Target, a bacterial DUF3892 domain-containing protein: MDLRVTCIKKNNSQLAHERIQFIGGVDAEGVRWKISVEEAIEGIAVGKWRFYAHVGGHPFWLVVAVSSLGQKYLKTDHDGEQPVNLLSLRECPPEK

Starting nanobody, numbered sequentially along the chain: EVQLLESGGGEVQPGGSLRLSCAASGFTVRHARMSWYRQAPGKQREWVSTIILFDWTKYAESVKGRFTISRDNAKNTLYLQMSSLRAEDTAVYYCAKGIESESSLEESAYDYWGQGTLVTVKP

The two are predicted to dock like this:
Amino acid sequence: MDLRVTCIKKNNSQLAHERIQFIGGVDAEGVRWKISVEEAIEGIAVGKWRFYAHVGGHPFWLVVAVSSLGQKYLKTDHDGEQPVNLLSLRECPPEK
Amino acid sequence: EVQLLESGGGEVQPGGSLRLSCAASGFTVRHARMSWYRQAPGKQREWVSTIILFDWTKYAESVKGRFTISRDNAKNTLYLQMSSLRAEDTAVYYCAKGIESESSLEESAYDYWGQGTLVTVKP
């Protein structure tokens, strides 16, 4: 299942790869969804889903990366080590 | 306001089946983190099953292969189909809604709970 990510939820971490707590989007029926980065990574690993985002009008896959401390995180496939493109997405709206 | 109302509990023979329902109001169950917990007499409440977005399901090892969590988005209702029931499955079963910012299976990660429905598996 391929899911378009249109928003993120950030924390105040000084480490960019830890700053993203959740990713989110809207399904084909217009219903909002949100998932933690940890569960998103787990689902990618078991083949449940794939995520992509539009940045600068271009689609990029989200991929799982590993920090120098061994921590898994998400970035786009066109990000360097820091998830700069993924961090550029807008903040997810609050739950209704 | 958010409300969760369980039903479908009752007495059943060992090896039998029951389907529990949890009618939800005040929010949409679609893509919500929804869980079943159970509490046997004199024991701590324990996690049974969780369903998250796009119907990804997870189960406690003790019920895996016997219980199925599901939801009907049109009816805004969560289900637990229980089969091959055993005496140790006797408990009050609770439906719970997860807090949006939490992904833990700790009870503190859930902000709304139903009143429970009793399942009794006869000896």
């Amino acid at each position: 299942m391929d899911l378009r990510v249109t928003c993120i939820k950030k924390n105040n971490s000084q480490l960019a790869h830890e700053r993203i707590q959740f990713i989110g989007g809207v399904d084909a029926e217009g219903v909002r969804w949100k998932i933690s980065v940890e569960e998103a990574i787990e689902g990618i690993a078991v083949g449940k889903w794939r995520f992509y985002a539009h940045v600068g009008g271009h689609p990029f896959w989200l991929v799982v990366a590993v920090s120098s401390l061994g921590q898994k995180y998400l970035k786009t496939d066109h990000d360097g080590e820091q998830p700069v493109n993924l961090l550029s997405l807008r903040e997810c709206p609050p739950e209704k | 306001e958010v409300q969760l109302l369980e039903s479908g509990g009752g007495e059943v023979q060992p090896g039998g089946s029951l389907r529990l329902s949890c009618a939800a109001s005040g929010f949409t169950v679609r893509h919500a983190r929804m869980s079943w917990y159970r509490q046997a007499p004199g024991k701590q409440r324990e996690w049974v099953s969780t369903i998250i977005l796009f119907d990804w399901t997870k189960y406690a090892e003790s019920v895996k292969g016997r219980f199925t969590i599901s939801r009907d988005n049109a009816k805004n209702t969560l289900y637990l189909q229980m089969s091959s029931l055993r005496a140790e499955d006797t408990a009050v079963y609770y439906c719970a809604k997860g807090i949006e910012s939490e992904s833990s299976l700790e009870e503190s990660a859930y902000d709304y709970w139903g009143q429970g429905t009793l399942v009794t598996v006869k000896p």

All structures and outcomes here come from a model's predictions, with nothing measured in a lab.

## Variant 1

Problem: What does Arg30Trp/His31Ser, in the binder's CDR1 loop, do to the starting design?

Solution: The model finds it far less likely to bind. Originally, Arg30 forms salt bridges with target Asp27 and Glu29, while His31 hydrogen-bonds to Asp27 and rests against Val31 and Trp33. The variant has no reliable pose, perhaps because those acids lose their partners. The start remains the incumbent.

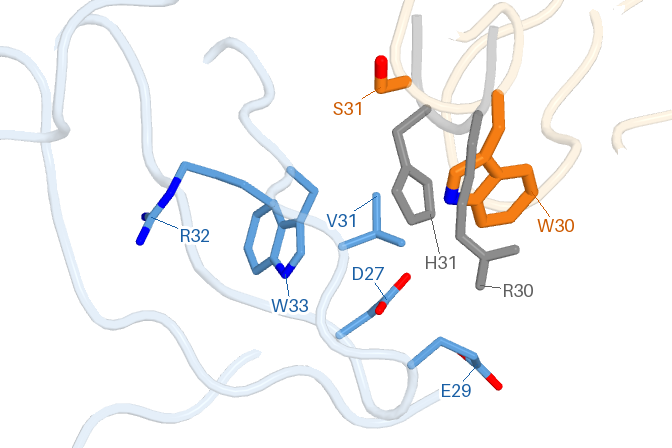
Arg30Trp/His31Ser, with old side chains gray, new ones orange, and target residues including Asp27, Glu29 and Trp33 blue. These views use one predicted model apiece and draw its polar contacts as dashes; the description keeps to bonds found in a majority of the models.

## Variant 2

Problem: Does Gly98Arg/Ala109Thr, in CDR3, make a difference?

Solution: Predicted binding is about as likely as before, so the incumbent stays. Neither original residue holds a steady target contact. Arg98 only grazes target Glu95, and Thr109 remains unengaged.

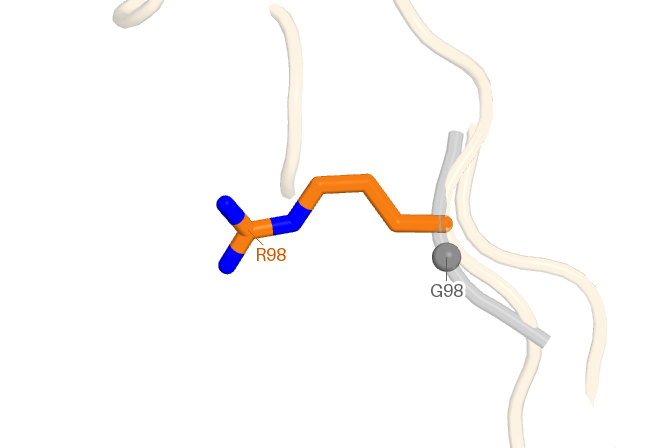
Gly98Arg, with no target residue near enough to draw.

## Variant 3

Problem: How does Trp56Arg/Glu100Trp, spanning CDR2 and CDR3, fare?

Solution: It is much less likely to bind, by the model. The incumbent's Trp56 lies against target Glu42, Gly43, Lys48 and Trp49, and its Glu100 pairs with target Lys34. Losing either the ring packing or the salt bridge could explain why the variant cannot be placed confidently.

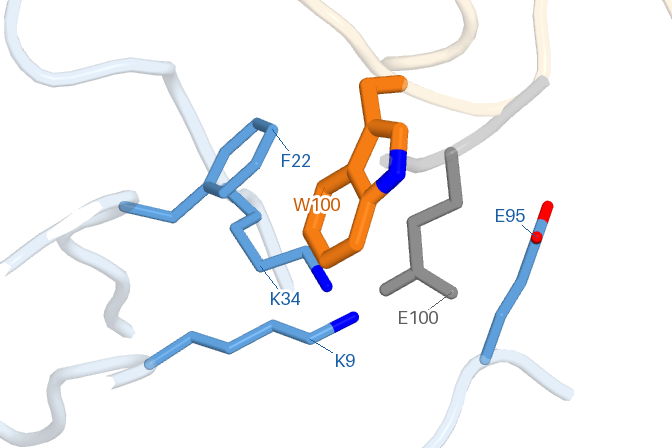
Glu100Trp, laid onto the earlier pose, beside target Lys9, Phe22, Lys34 and Glu95.

## Variant 4

Problem: What follows from Ala32Ser/Ser103Asp, in CDR1 and CDR3?

Solution: Binding becomes less likely in the model, and the pose is uncertain. Binder Ala32 has no stable contact, while Ser103 brushes target Ser36 and Glu39. Aspartate might repel that glutamate, though neither swap is tested alone.

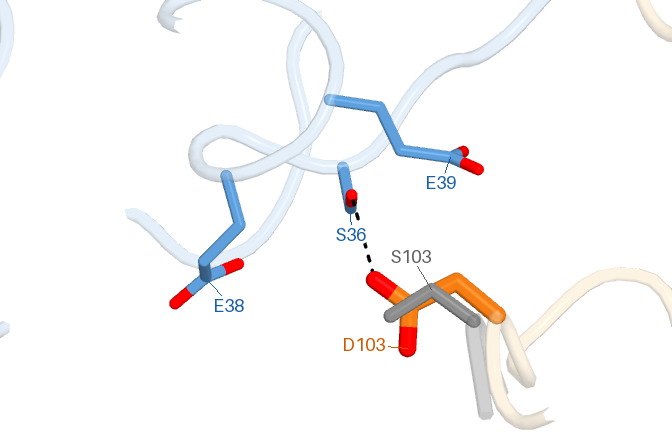
Ser103Asp near target Ser36, Glu38 and Glu39.

## Variant 5

Problem: Leu53Ala/Glu102Ser shortens side chains in CDR2 and CDR3. What happens?

Solution: By the model, this variant is far more likely to bind, and both swaps enter the incumbent. Leu53 contacts target Ile35 and Trp49, whereas Ala53 packs only against Ile35. Position 102 skims target Phe22 either way. Elsewhere, binder Glu100 gains target Pro94, while Phe54 loses target Asp27 and Lys58 loses its bridge to target Glu39. These contacts do not explain the gain; relief of crowding or removal of a negative charge may contribute.

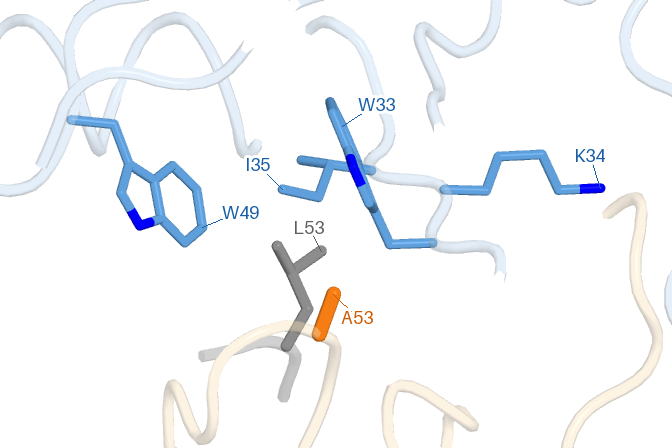
Leu53Ala among target Trp33, Lys34, Ile35 and Trp49.

## Variant 6

Problem: What should we expect from Phe27Met/Arg33Lys in CDR1?

Solution: The predicted chance of binding falls. Binder position 27 has no lasting contact in either form, but Arg33 makes a salt bridge to target Glu39 that Lys33 lacks. The bridge may need arginine's reach and forked tip as well as its charge.

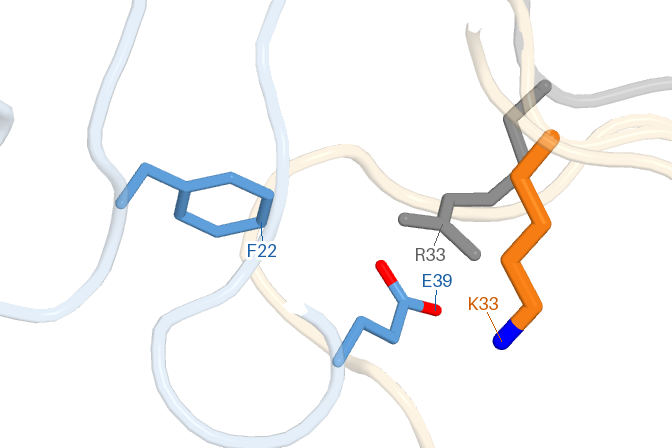
Arg33Lys with target Phe22 and Glu39.

## Variant 7

Problem: How does Phe54Met/Ser103Leu, in CDR2 and CDR3, compare?

Solution: It is far less likely to bind, the model says, and has no dependable pose. Phe54 nestles among target Met1, Leu3, Trp33 and Ile35, a hydrophobic patch that flexible methionine may fill less well than a flat ring. Leu103, replacing a serine with only glancing contacts, could also contribute.

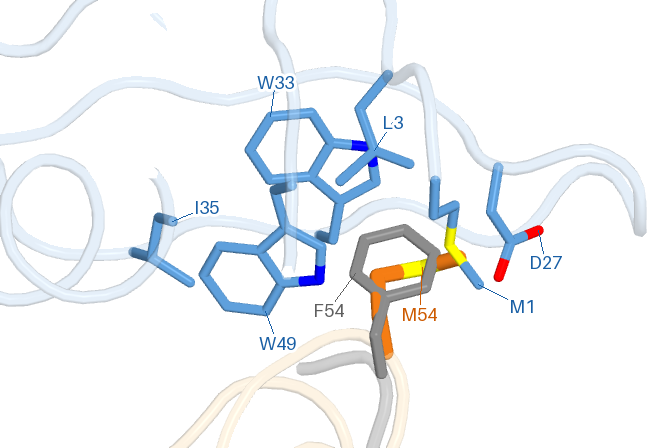
Phe54Met amid target Met1, Leu3, Trp33, Ile35 and Trp49.

## Variant 8

Problem: Thr28Val/Glu100Arg alters CDR1 and reverses a CDR3 charge. With what result?

Solution: The model rates binding less likely. Position 28 still just brushes target Val31. Arg100 removes a like-charge pairing with target Glu95 and keeps a backbone hydrogen bond to Lys34, but loses Pro94. Binder Lys97 also loses its salt bridge to Glu95, and Ala53 its packing with target Ile35, plausibly outweighing the relief.

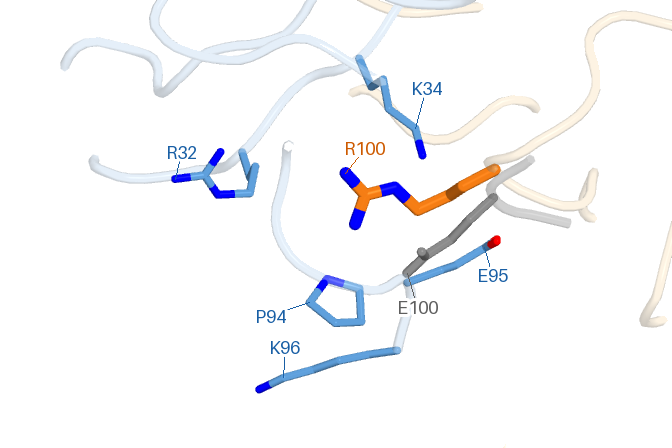
Glu100Arg alongside target Lys34, Pro94 and Glu95.

## Variant 9

Problem: Where does Arg33Glu/Ser101Tyr, in CDR1 and CDR3, leave us?

Solution: With a design less likely to bind, by the model. Ser101 hardly reaches the target, whereas Tyr101 lies against its Lys9, Phe22, Lys34 and Cys92 and hydrogen-bonds to the Pro93 backbone. However, binder Glu33 replaces the salt bridge to target Glu39 with two neighboring acids, probably costing more than tyrosine adds.

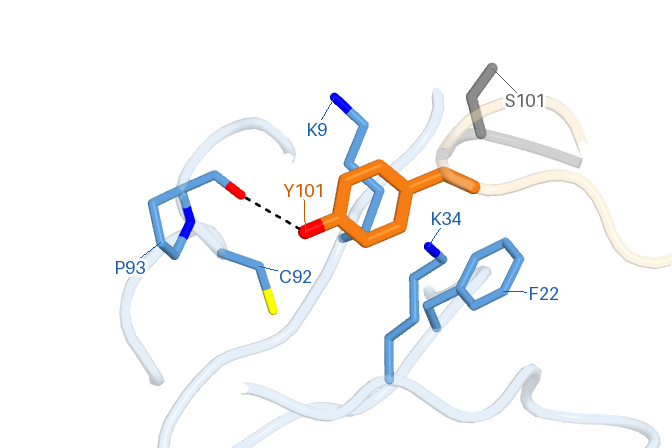
Ser101Tyr with target Lys9, Phe22, Lys34, Cys92 and Pro93.

## Variant 10

Problem: What about Phe54Ile/Ser101Phe, in CDR2 and CDR3?

Solution: The modelled likelihood of binding drops sharply, and no clear pose emerges. Branched isoleucine may fit poorly where Phe54 meets target Leu3 and Trp33. As with methionine, hydrophobicity alone seems insufficient, although Phe101 clouds the comparison.

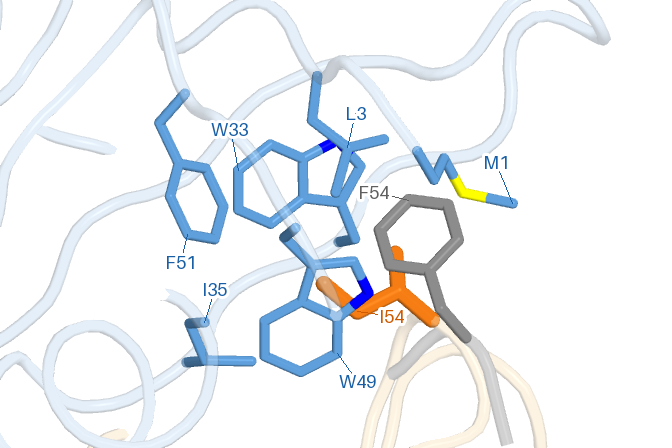
Phe54Ile beside target Met1, Leu3, Trp33, Ile35 and Trp49.

## Variant 11

Problem: How does the model judge Trp56Arg/Glu100Phe, in CDR2 and CDR3?

Solution: As far less likely to bind. Arg56 bridges to target Glu42 and retains Lys48 and Trp49, but lacks tryptophan's packing along the helix at Glu39, Glu42 and Gly43. Binder Lys58 switches from Glu42 to Glu39. Phe100 touches target Lys9, Lys34, Pro94 and Glu95 but drops glutamate's hydrogen bond to the Glu95 backbone. Both Arg56 variants fare badly, suggesting that the helix prefers a ring.

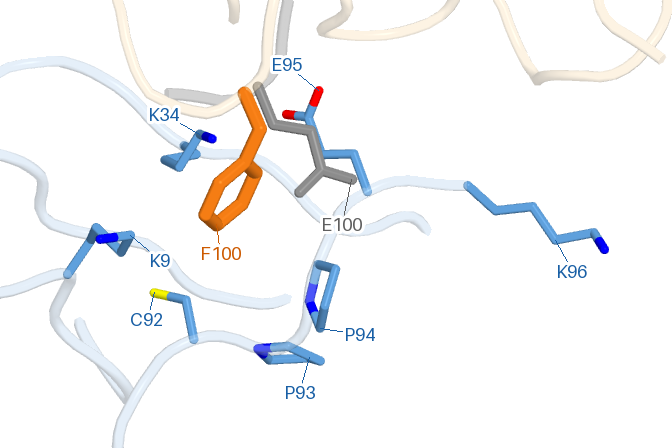
Glu100Phe among target Lys9, Lys34, Pro94 and Glu95.

## Variant 12

Problem: What comes of His31Phe/Ser102Trp, in CDR1 and CDR3?

Solution: Binding is predicted to be much less likely, with the pose unresolved. Phenylalanine cannot supply His31's hydrogen bond to target Asp27, which may matter. Tryptophan also adds bulk where Ser102 only skims target Phe22.

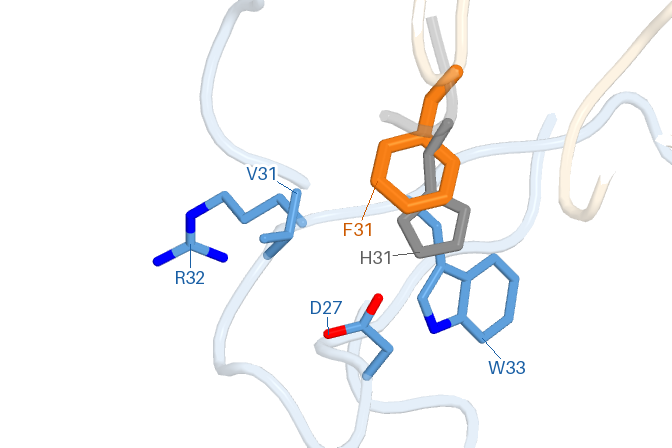
His31Phe near target Asp27, Val31, Arg32 and Trp33.

## Variant 13

Problem: And Arg30Gly/Ser102Phe, in the same two loops?

Solution: This too is far less likely to bind, by the model. Gly30 gives up the salt bridges to target Asp27 and Glu29 and scarcely meets Val31. Phe102 engages target Phe22 no more than serine does. Binder Phe54 gains target Asp27 while Glu100 loses target Pro94, but the missing bridges seem the likelier cause.

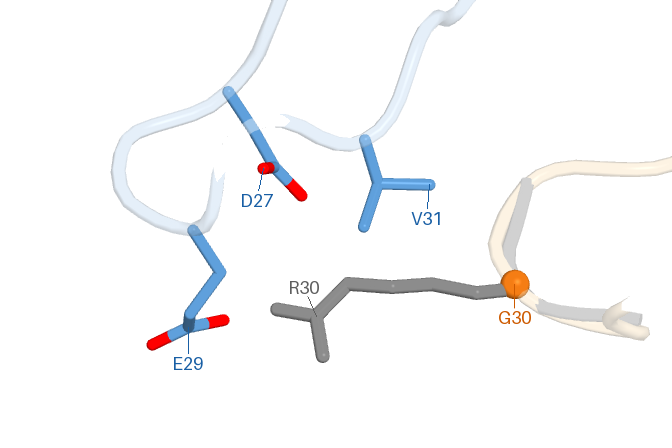
Arg30Gly with target Asp27, Glu29 and Val31.

## Variant 14

Problem: What does Phe54Glu/Ser101Leu do in CDR2 and CDR3?

Solution: It makes predicted binding far less likely and leaves no trustworthy pose. Glutamate would bring a charge into the target's oily patch around Leu3 and Ile35, where shedding water is presumably costly. Leu101's share cannot be separated.

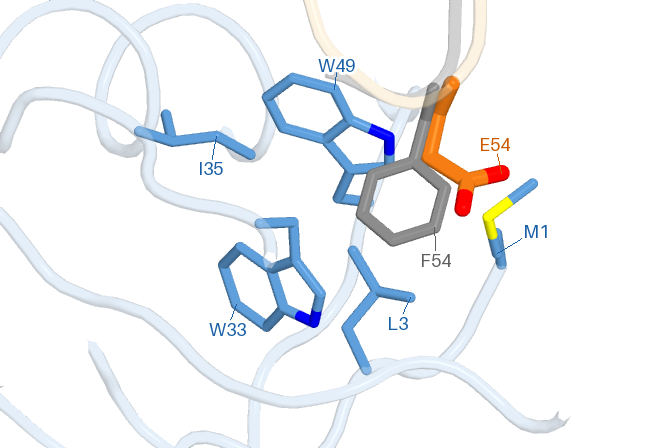
Phe54Glu, laid onto the earlier pose, amid target Met1, Leu3, Trp33, Ile35 and Trp49.

## Variant 15

Problem: How does Trp56Phe/Ser101Asp, again in CDR2 and CDR3, fare?

Solution: The model finds it more likely to bind, and it becomes the incumbent. Phe56 keeps a ring against target Glu42, Gly43, Lys48 and Trp49, releasing Glu39. Unlike serine, Asp101 settles against target Lys9 and forms a salt bridge with Lys34. Binder Ile52 takes over target Ile35 from Ala53, Phe54 gains target Asp27 and a backbone hydrogen bond to target Lys48, and binder Lys58 loses its Glu42 bridge. The new charge pair and a resettled CDR2 may both help.

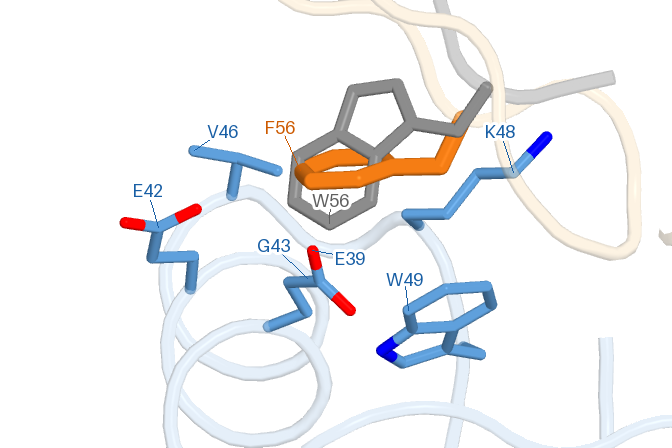
Trp56Phe beside target Glu39, Glu42, Gly43, Lys48 and Trp49.

## Variant 16

Problem: What is the effect of Ile52Asn/Phe54Ser, both in CDR2?

Solution: The computed chance of binding falls steeply, and the placement is uncertain. Ile52 rests on target Ile35 and Glu39, and Phe54 covers the adjoining hydrophobic patch. Small polar replacements probably cannot sustain that packing.

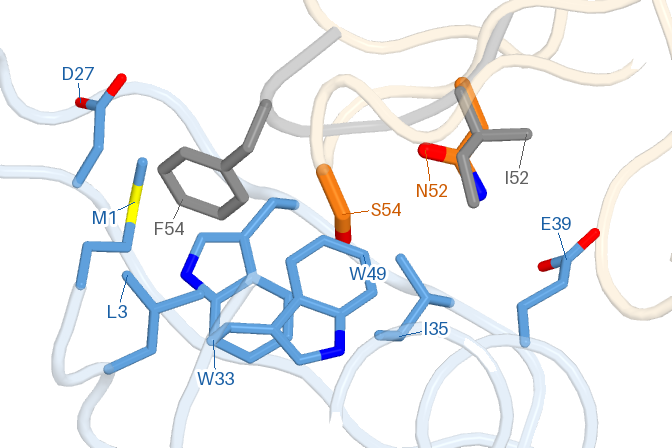
Ile52Asn/Phe54Ser, laid onto the earlier pose, with target Leu3, Trp33, Ile35, Glu39 and Trp49.

## Variant 17

Problem: Ser102Tyr/Ser103Arg enlarges two CDR3 neighbors. What happens?

Solution: By the model, the variant is less likely to bind. Tyr102, like serine, only grazes target Phe22. Arg103 goes beyond serine's light touches, lying against target Ser36 and forming a salt bridge with Glu38. The contacts leave the decline unexplained.

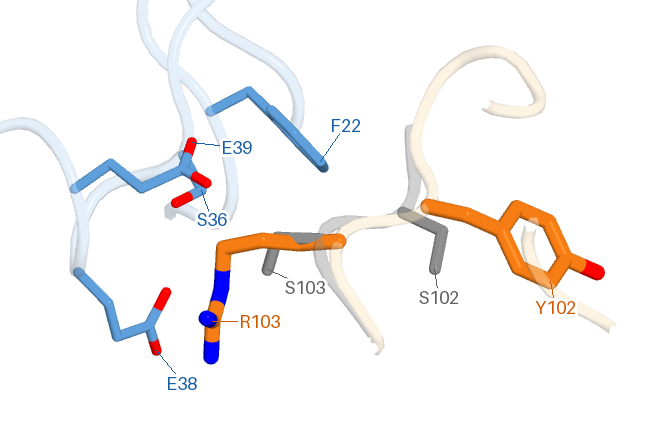
Ser102Tyr/Ser103Arg near target Phe22, Ser36, Glu38 and Glu39.

## Variant 18

Problem: How does Ala53Phe/Ser102Met, in CDR2 and CDR3, compare?

Solution: Binding is far less likely, according to the model. Phe53 presses against target Arg32, Trp33 and Ile35, where alanine sits lightly, while Met102 still only brushes target Phe22. Binder His31 loses target Asp27 and Trp33, and Ile52 loses target Ile35. Bulk at position 53 seems to displace its neighbors, consistent with the earlier gain involving Leu53Ala.

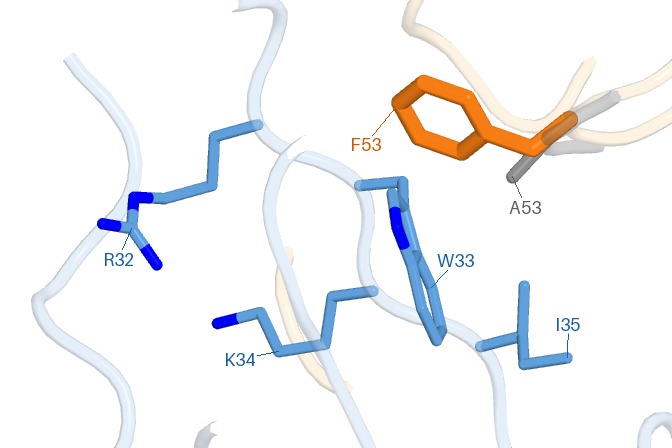
Ala53Phe against target Arg32, Trp33, Lys34 and Ile35.

## What the target wants

Variant 15 is the overall best. It carries Leu53Ala/Trp56Phe/Ser101Asp/Glu102Ser and is predicted to be far more likely to bind than the start, with moderate confidence in its interface.

Its sequence: EVQLLESGGGEVQPGGSLRLSCAASGFTVRHARMSWYRQAPGKQREWVSTIIAFDFTKYAESVKGRFTISRDNAKNTLYLQMSSLRAEDTAVYYCAKGIEDSSSLEESAYDYWGQGTLVTVKP

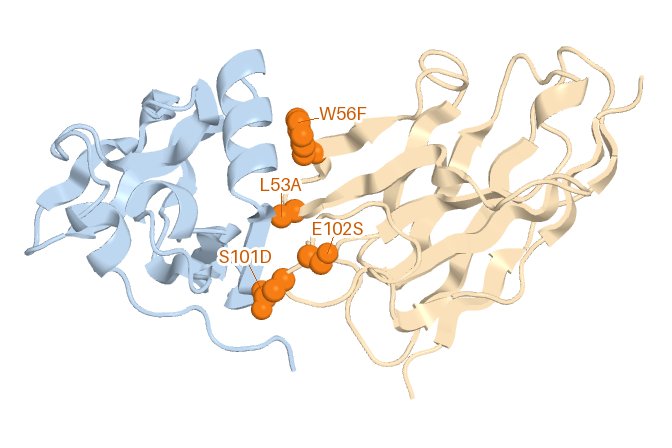
The final complex, with the target pale blue, the binder pale orange and side chains that differ from the start as orange spheres.

Because the swaps come in pairs, preferences at single positions are inferences. The predictions favor an aromatic center in CDR2: Phe54 on the target's Met1, Leu3, Trp33 and Trp49, and a ring at position 56 against the target helix. Beside these, they favor hydrophobic Ile52 and a small residue at 53.

Around that center, they favor complementary polar partners. Binder Arg30 and His31 serve the target's acidic Asp27 and Glu29 region, and binder Arg33 and Lys58 meet target Glu39. In CDR3, Lys97 pairs with target Glu95, while Glu100 and Asp101 pair with target Lys34.

The predictions argue against replacing binder Phe54, putting arginine at 56, enlarging 53 or removing CDR1's salt bridges and hydrogen bond. At 102 and 103 they favor plain serine, since no variant that enlarges either comes out ahead, even when it adds contacts.